Engineer: The target is a nuclear transport factor 2 family protein from Actinomycetota, possibly one domain of it. The binder is a nanobody, numbered sequentially rather than by an antibody scheme.

Target: MEEEIIASYIGFWDARFAANSGTPNPDDPALREVATGEQLETVINETRANLEQGLAFRPADDPANIQQVTVIEVDGDRAVVQECVVTDGVIVRRDSGQIVNDEVATHNVRGELLLVDGVWRVSLARLVQRWEGVAGCALAS

Starting binder: QVQLVESGGGLVQVGGSLRLSCVVSGSVSSLRTMGWYRQAPGKRREMVADISSSGYTDYAGSVKGRFTISRDNAKKTSYLQMNNVKPEDTGVYYCRLGYRQAYWGQGTQVTVSS

Co-folded model of the target and the binder:
């Protein structure tokens, strides 16, 4: 149960990144498989904006590769996770590869998931705290 | 601990074909996105192809129509079928698992010769 919740939570962020790589695709069906409710609307709108603005995601060449996800509540078809993650993906202009944003930050995120048709899907991801660089998750571990 | 092992690299003639494999070992969800990246000498590592857990694919423009990514979730394996290879396809090919906590393989050399 907790393994499935964590897997779905991580899978959402992978799908979001993939949908925004290359040519952003707001109609990517993978997004609906991993997200629902408010978070689904958020990720679709973000992806559409990136497509319209000529932006795309690119993974860091040398990623910090720090992510910690803990299930803090499970209540029926609802779950809450706490994530500490270093975000070091890069936003580029699709036409040129010009870097628009290469900030590295540590995010403390509260995630909510709903069990929908037997599949956990992210319904909300809310930033709780942000630090520059990698300090937050490195200190927690 | 998660490990990625690439195989299938080597020498291939221009216009030829090569199939790369990446096997994931360790405890990992099948929900992770898999991908292939490459690095030519003197250049930065670039995306070649991605495939989502449900099979949706995306490709770099330079390989679209020539390369095909696929995956077998039961075997925890991704494949890169490289057809009609060109000299610019020469480089070290790395498989990738995930983005938010990404794992990389050690790389496999592909050399396209005339």
């Amino acid at each position: 149960m907790e393994e499935e919740i964590i897997a779905s939570y991580i899978g959402f962020w992978d799908a979001r990144f993939a949908a925004n790589s290359g040519t952003p695709n707001p109609d990517d069906p993978a997004l609906r498989e991993v997200a629902t409710g408010e978070q689904l609307e958020t990720v679709i709108n973000e992806t559409r904006a990136n497509l319209e603005q000529g932006l795309a995601f690119r993974p860091a060449d040398d990623p910090a590769n720090i992510q910690q996800v803990t299930v803090i509540e499970v209540d029926g078809d609802r779950a809450v996770v706490q994530e500490c993650v270093v975000t070091d993906g890069v936003i580029v202009r699709r036409d040129s590869g010009q870097i628009v944003n290469d900030e590295v930050a540590t995010h403390n995120v509260r995630g909510e998931l709903l069990l929908v048709d037997g599949v956990w899907r992210v319904s909300l991801a809310r930033l709780v705290q942000r630090w520059e660089g990698v300090a937050g998750c490195a200190l927690a571990s | 601990q998660v490990q990625l092992v690439e195989s299938g690299g080597g020498l291939v003639q221009v216009g030829g074909s090569l199939r790369l494999s990446c096997v994931v070992s360790g405890s990992v969800s099948s929900l992770r996105t898999m991908g292939w990246y490459r690095q030519a000498p003197g250049k930065r590592r670039e995306m070649v192809a991605d495939i989502s857990s449900s099979g949706y694919t995306d490709y770099a423009g330079s390989v679209k129509g020539r390369f095909t990514i696929s995956r077998d979730n039961a075997k925890k394996t991704s494949y890169l079928q490289m057809n009609n290879v060109k000299p610019e396809d020469t480089g070290v090919y790395y498989c990738r698992l995930g983005y938010r906590q990404a794992y990389w393989g050690q790389g496999t050399q592909v050399t396209v010769s005339s």

Where does the nanobody sit?

Analyst: All structures and binding outcomes here are computed predictions, not measurements. The site spans the target's helix around D14, a stretch around P29 and E33, the loop from P59 to N65, and strands carrying Q67 and E83. Each mutant is compared with the template, the best design so far.

Engineer: What happens to binding in the D58N mutant?

Analyst: It likely goes up. In CDR2, the aspartate only grazes target S21, G22 and T23, whereas asparagine hydrogen-bonds to target D28. A neutral donor plausibly suits that acidic neighbour better than another negative charge. Although binder R100 loses its backbone hydrogen bond to target D14, this becomes the template.

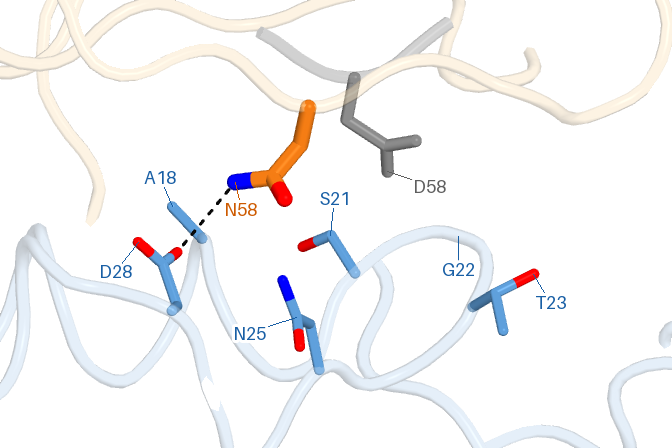
D58N, with the old side chain gray, the new one orange, and target residues including S21, N25 and D28 blue. These views use one predicted model apiece and draw its polar contacts as dashes; the text goes by what most predictions agree on, which may be fewer bonds.

Engineer: Would Y99I make binding worse or better?

Analyst: Far worse, in the prediction. This CDR3 tyrosine lies against target D14, F17 and A18, with a backbone hydrogen bond to D14. With isoleucine, the binder cannot be placed reliably. A short, branched chain may be unable to cover the helix as the ring does.

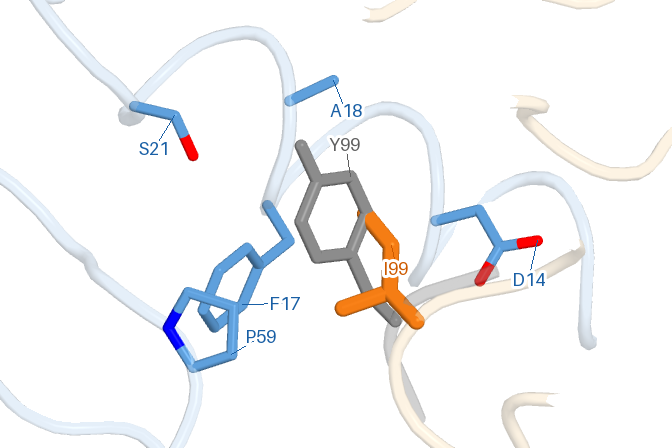
Y99I beside target D14, F17 and A18.

Engineer: Does L31K/R100Q favour binding or disfavour it?

Analyst: It is predicted to disfavour it. In CDR1, lysine keeps leucine's contact with target A7 and adds a salt bridge to E4. In CDR3, glutamine touches target F17 but gives up arginine's contacts with W13, Q67 and V85 and its salt bridge to E83. Binder R32 also loses its bridge to target D14. Those losses probably outweigh the gains, though neither replacement is isolated.

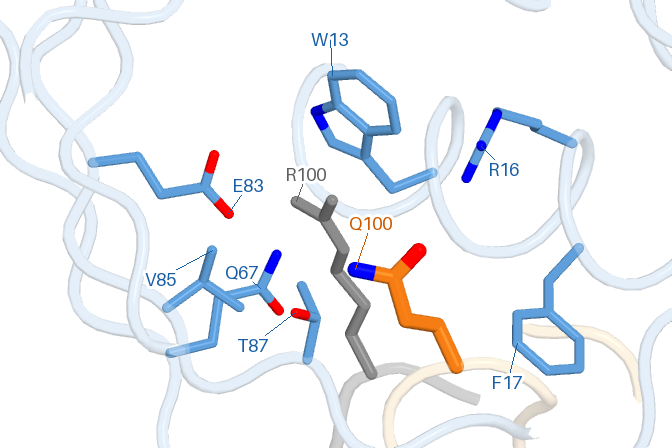
R100Q among target W13, F17, Q67, E83 and V85.

Engineer: Does S52G weaken binding?

Analyst: Yes, it is expected to. The CDR2 serine only brushes target A30, and glycine makes no lasting contact. Nearby, binder Y56 shifts from target A30 and E33 toward N25 and D28, and binder N58 loses its bond to D28. Serine may help hold the loop in shape.

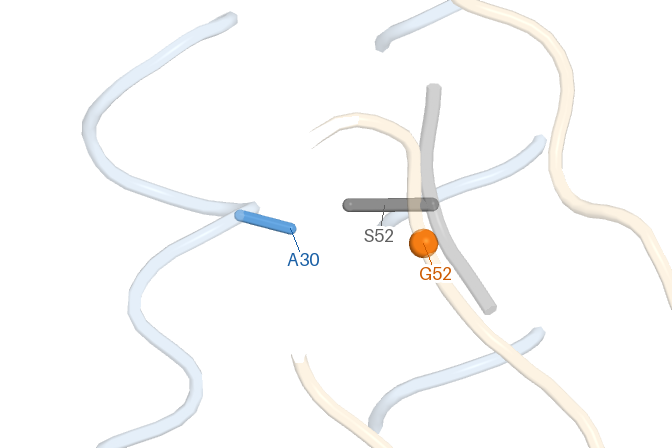
S52G near target A30.

Engineer: What happens to binding with Y99M?

Analyst: It likely goes down. Methionine retains tyrosine's contacts with target D14, F17 and A18, including the backbone bond, so these don't explain the drop. Binder R100 loses target Q67, while binder Q101 gains target N65. Perhaps a flexible chain fits the helix less snugly than a flat ring.

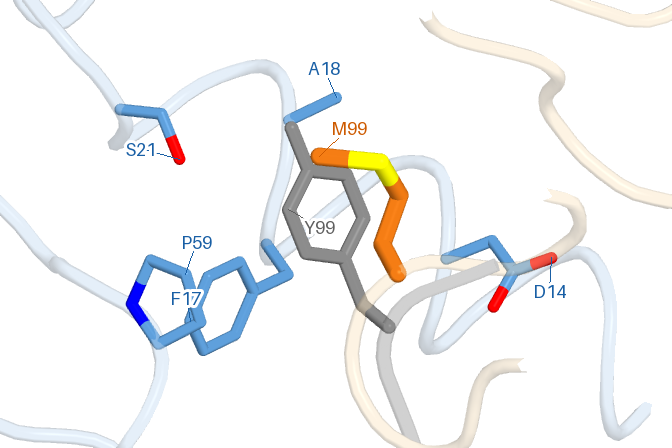
Y99M beside target D14, F17 and A18.

Engineer: Would Y99R leave the binder worse off or better?

Analyst: Far worse off, as modelled. No dependable complex emerges to compare with tyrosine's helix contacts. A charged side chain presumably sits poorly against nonpolar target F17 and A18, even with acidic D14 nearby.

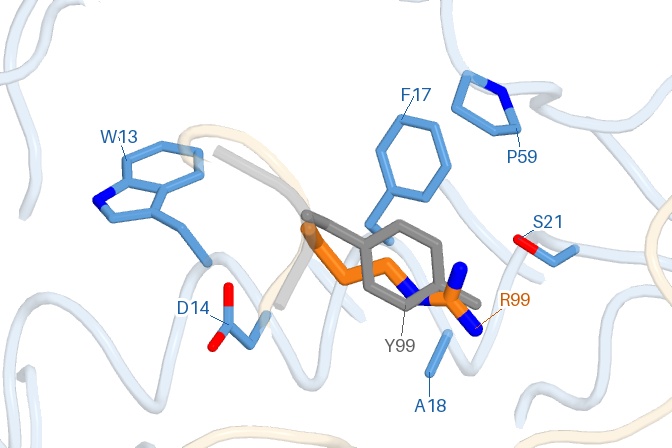
Y99R with target W13, D14, F17 and A18.

Engineer: Does R32T/Q101V favour binding or disfavour it?

Analyst: The prediction favours it. In CDR1, arginine's contact with target I10 and salt bridge to D14 give way to threonine nestling against D14 with a hydrogen bond. In CDR3, valine loses glutamine's hydrogen bond to the target Q67 backbone but rests against both N65 and Q67.

Elsewhere, binder R45 gains a salt bridge to target D61, binder N58 bonds to target N25, and binder R100 regains its backbone bond to D14, while binder L31 and T33 lose contacts. The interface seems to resettle, and neither replacement can take sole credit. Both enter the template.

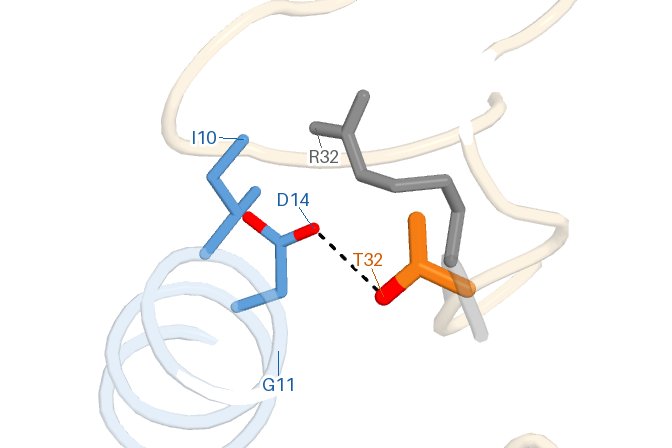
R32T beside target I10, G11 and D14.

Engineer: Does T32D/Y99R weaken binding?

Analyst: Yes, severely in the prediction, which finds no convincing placement. The pair removes threonine's hydrogen bond to target D14 and tyrosine's ring from target F17, A18 and P59. Aspartate might repel D14, but Y99R alone is very damaging in the earlier template and could suffice.

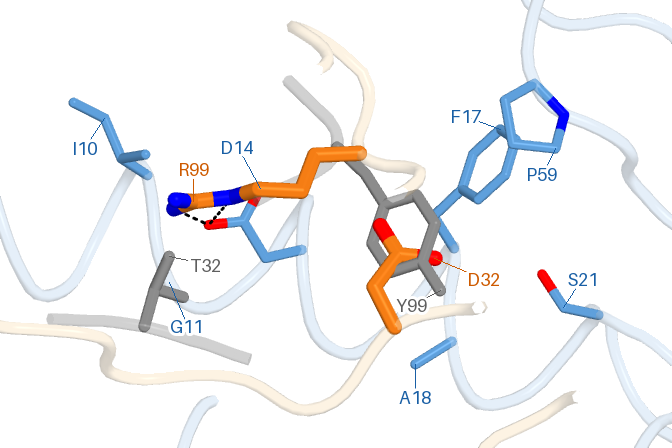
T32D/Y99R with target I10, D14, F17 and A18.

Engineer: What does D50M do to binding?

Analyst: It likely goes down sharply. The CDR2 aspartate touches target A18, while methionine reaches F17. Despite some new contacts elsewhere, binder T32 loses its hold on target D14, and the salt bridge to target D61 passes from binder R45 to R44. The longer side chain may nudge the binder out of position.

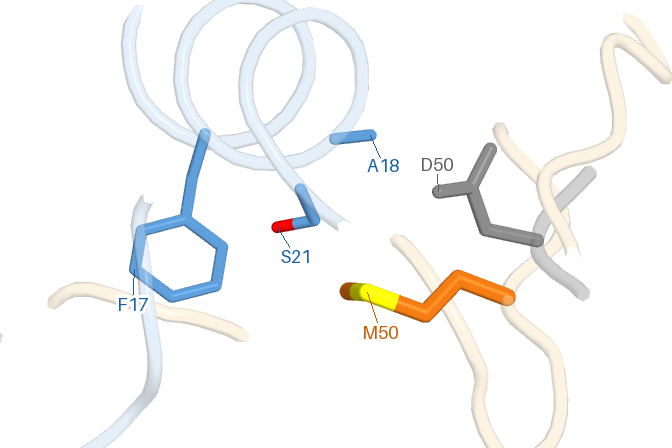
D50M near target F17, A18 and S21.

Engineer: Would D50W/S54N make binding worse or better?

Analyst: Much worse, by the prediction, with no trustworthy bound arrangement. In the template's CDR2, D50 meets target A18 and S54 hydrogen-bonds to target E33. Tryptophan may crowd the helix, in keeping with the methionine result, but S54N could contribute too.

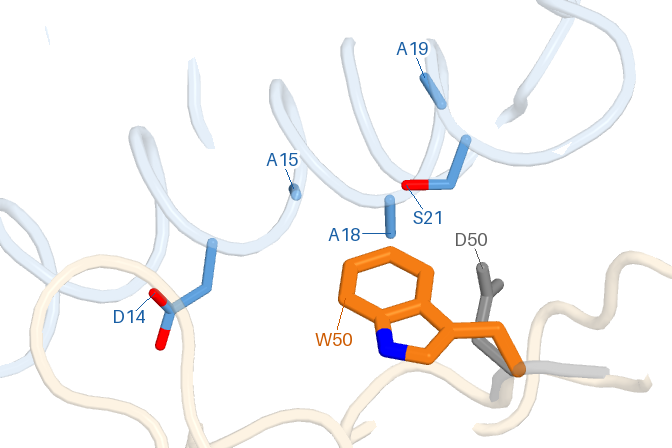
D50W, overlaid on the template's pose, near target D14, A15 and A18.

Engineer: Does A102P favour binding or disfavour it?

Analyst: It disfavours it, as computed. Proline keeps this CDR3 alanine's contact with target P63 and backbone bond to N65, and adds P59. However, binder Y37 loses P59, binder R45 loses its bridge to target D61, and binder D50 leaves target A18. The rigid ring may gain contacts at the expense of more useful ones.

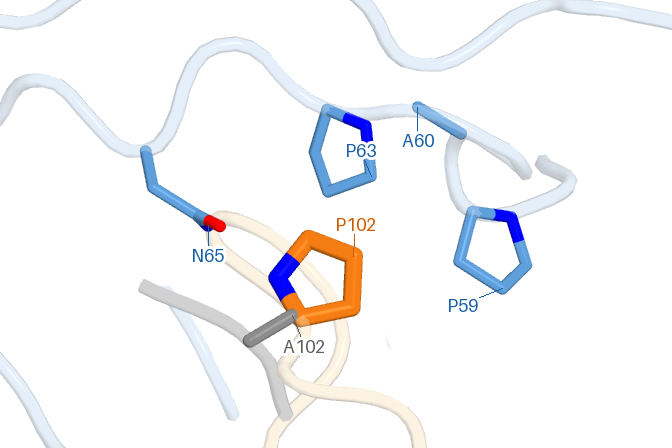
A102P beside target P59, P63 and N65.

Engineer: Does G98Q weaken binding?

Analyst: Yes, a large loss is predicted. This CDR3 glycine scarcely meets target D14, yet with glutamine the binder finds no reliable position. There may be no room for a side chain, or the loop may need glycine's backbone freedom.

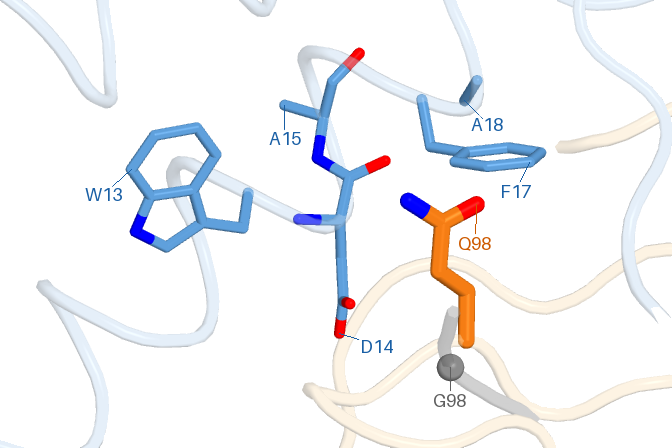
G98Q, overlaid on the template's pose, near target D14, F17 and A18.

Engineer: What happens to binding with N58L/Y103F?

Analyst: It likely falls steeply, leaving the complex uncertain. Leucine cannot make asparagine's hydrogen bonds to target N25 and D28. Binder Y103, in CDR3, only skims target N65, so N58L is the likelier cause, though the pair doesn't establish that.

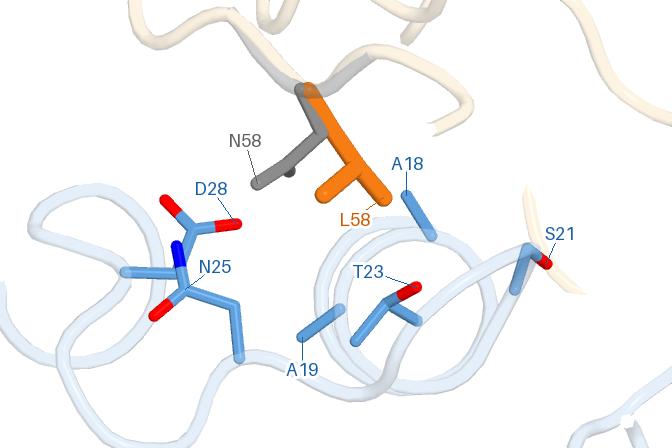
N58L, overlaid on the template's pose, near target S21, N25 and D28.

Engineer: Would A102L make binding worse or better?

Analyst: Better, according to the prediction. Like alanine, leucine touches target P63 and makes the backbone bond to N65. Binder L31 gains target A7 and S8, binder T33 takes over from T32 in leaning on target D14, and binder R96 loses target P59. Leucine may fill the space by P63 more fully, though the contacts don't settle the reason. It joins the template.

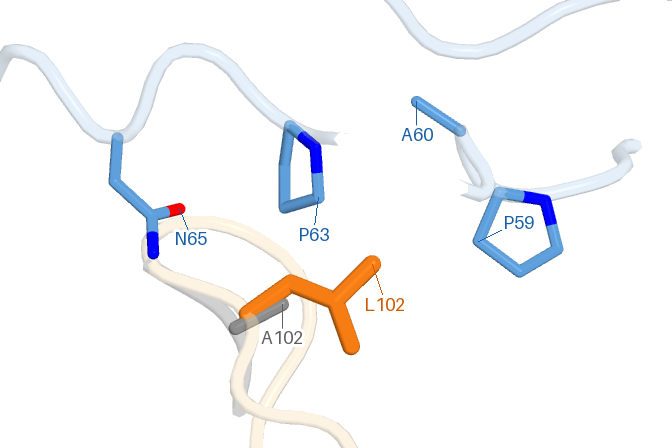
A102L beside target P59, P63 and N65.

Engineer: Does Y56F/G98Q favour binding or disfavour it?

Analyst: It is predicted to disfavour it strongly, with no credible docking. Binder Y56, in CDR2, lies across target P29, A30 and E33, and phenylalanine would preserve its ring. Replacing the glycine near target D14 is already very costly alone, so this says little about the tyrosine's hydroxyl.

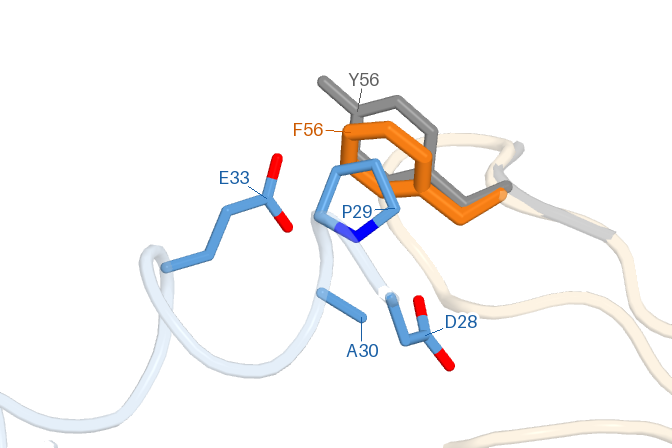
Y56F, overlaid on the template's pose, near target P29, A30 and E33.

Engineer: Which design comes out best overall?

Analyst: The one carrying R32T/D58N/Q101V/A102L. It is predicted to bind far better than the start, with a confidently modelled interface.

Its sequence: QVQLVESGGGLVQVGGSLRLSCVVSGSVSSLTTMGWYRQAPGKRREMVADISSSGYTNYAGSVKGRFTISRDNAKKTSYLQMNNVKPEDTGVYYCRLGYRVLYWGQGTQVTVSS

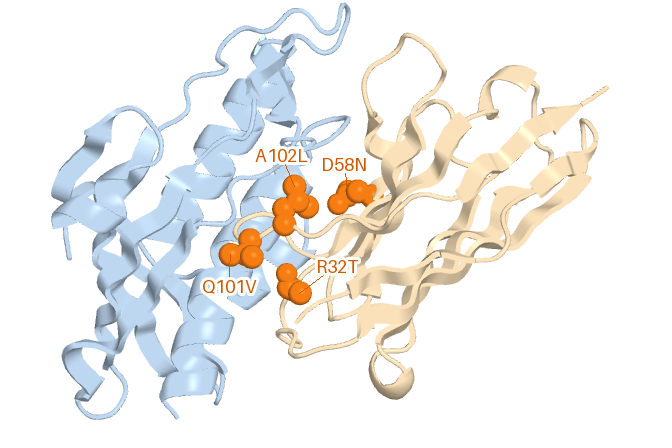
The final complex, with the target pale blue, the binder pale orange and the R32T/D58N/Q101V/A102L side chains as orange spheres.

Engineer: What does this target want from a binder?

Analyst: Along the target's D14 helix, the predictions favour tyrosine at binder position 99, covering F17 and A18, and glycine at 98. Hydrogen-bonding threonine at 32 and nonpolar valine at 101 are favoured as a pair. Binder R100 supplies the positive charge for target E83, though its replacement is never seen alone.

In CDR2, they favour a neutral amide at 58 for target N25 and D28, and serine at 52, with binder S54 and Y56 meeting target E33. At the target's P59 to N65 loop, they prefer leucine at 102, supported by binder framework residues Y37, R45 and W104.

They argue against isoleucine, methionine or arginine at binder position 99, glutamine at 98, bulky residues at 50, glycine at 52, proline at 102 and, less certainly, a nonpolar residue at 58.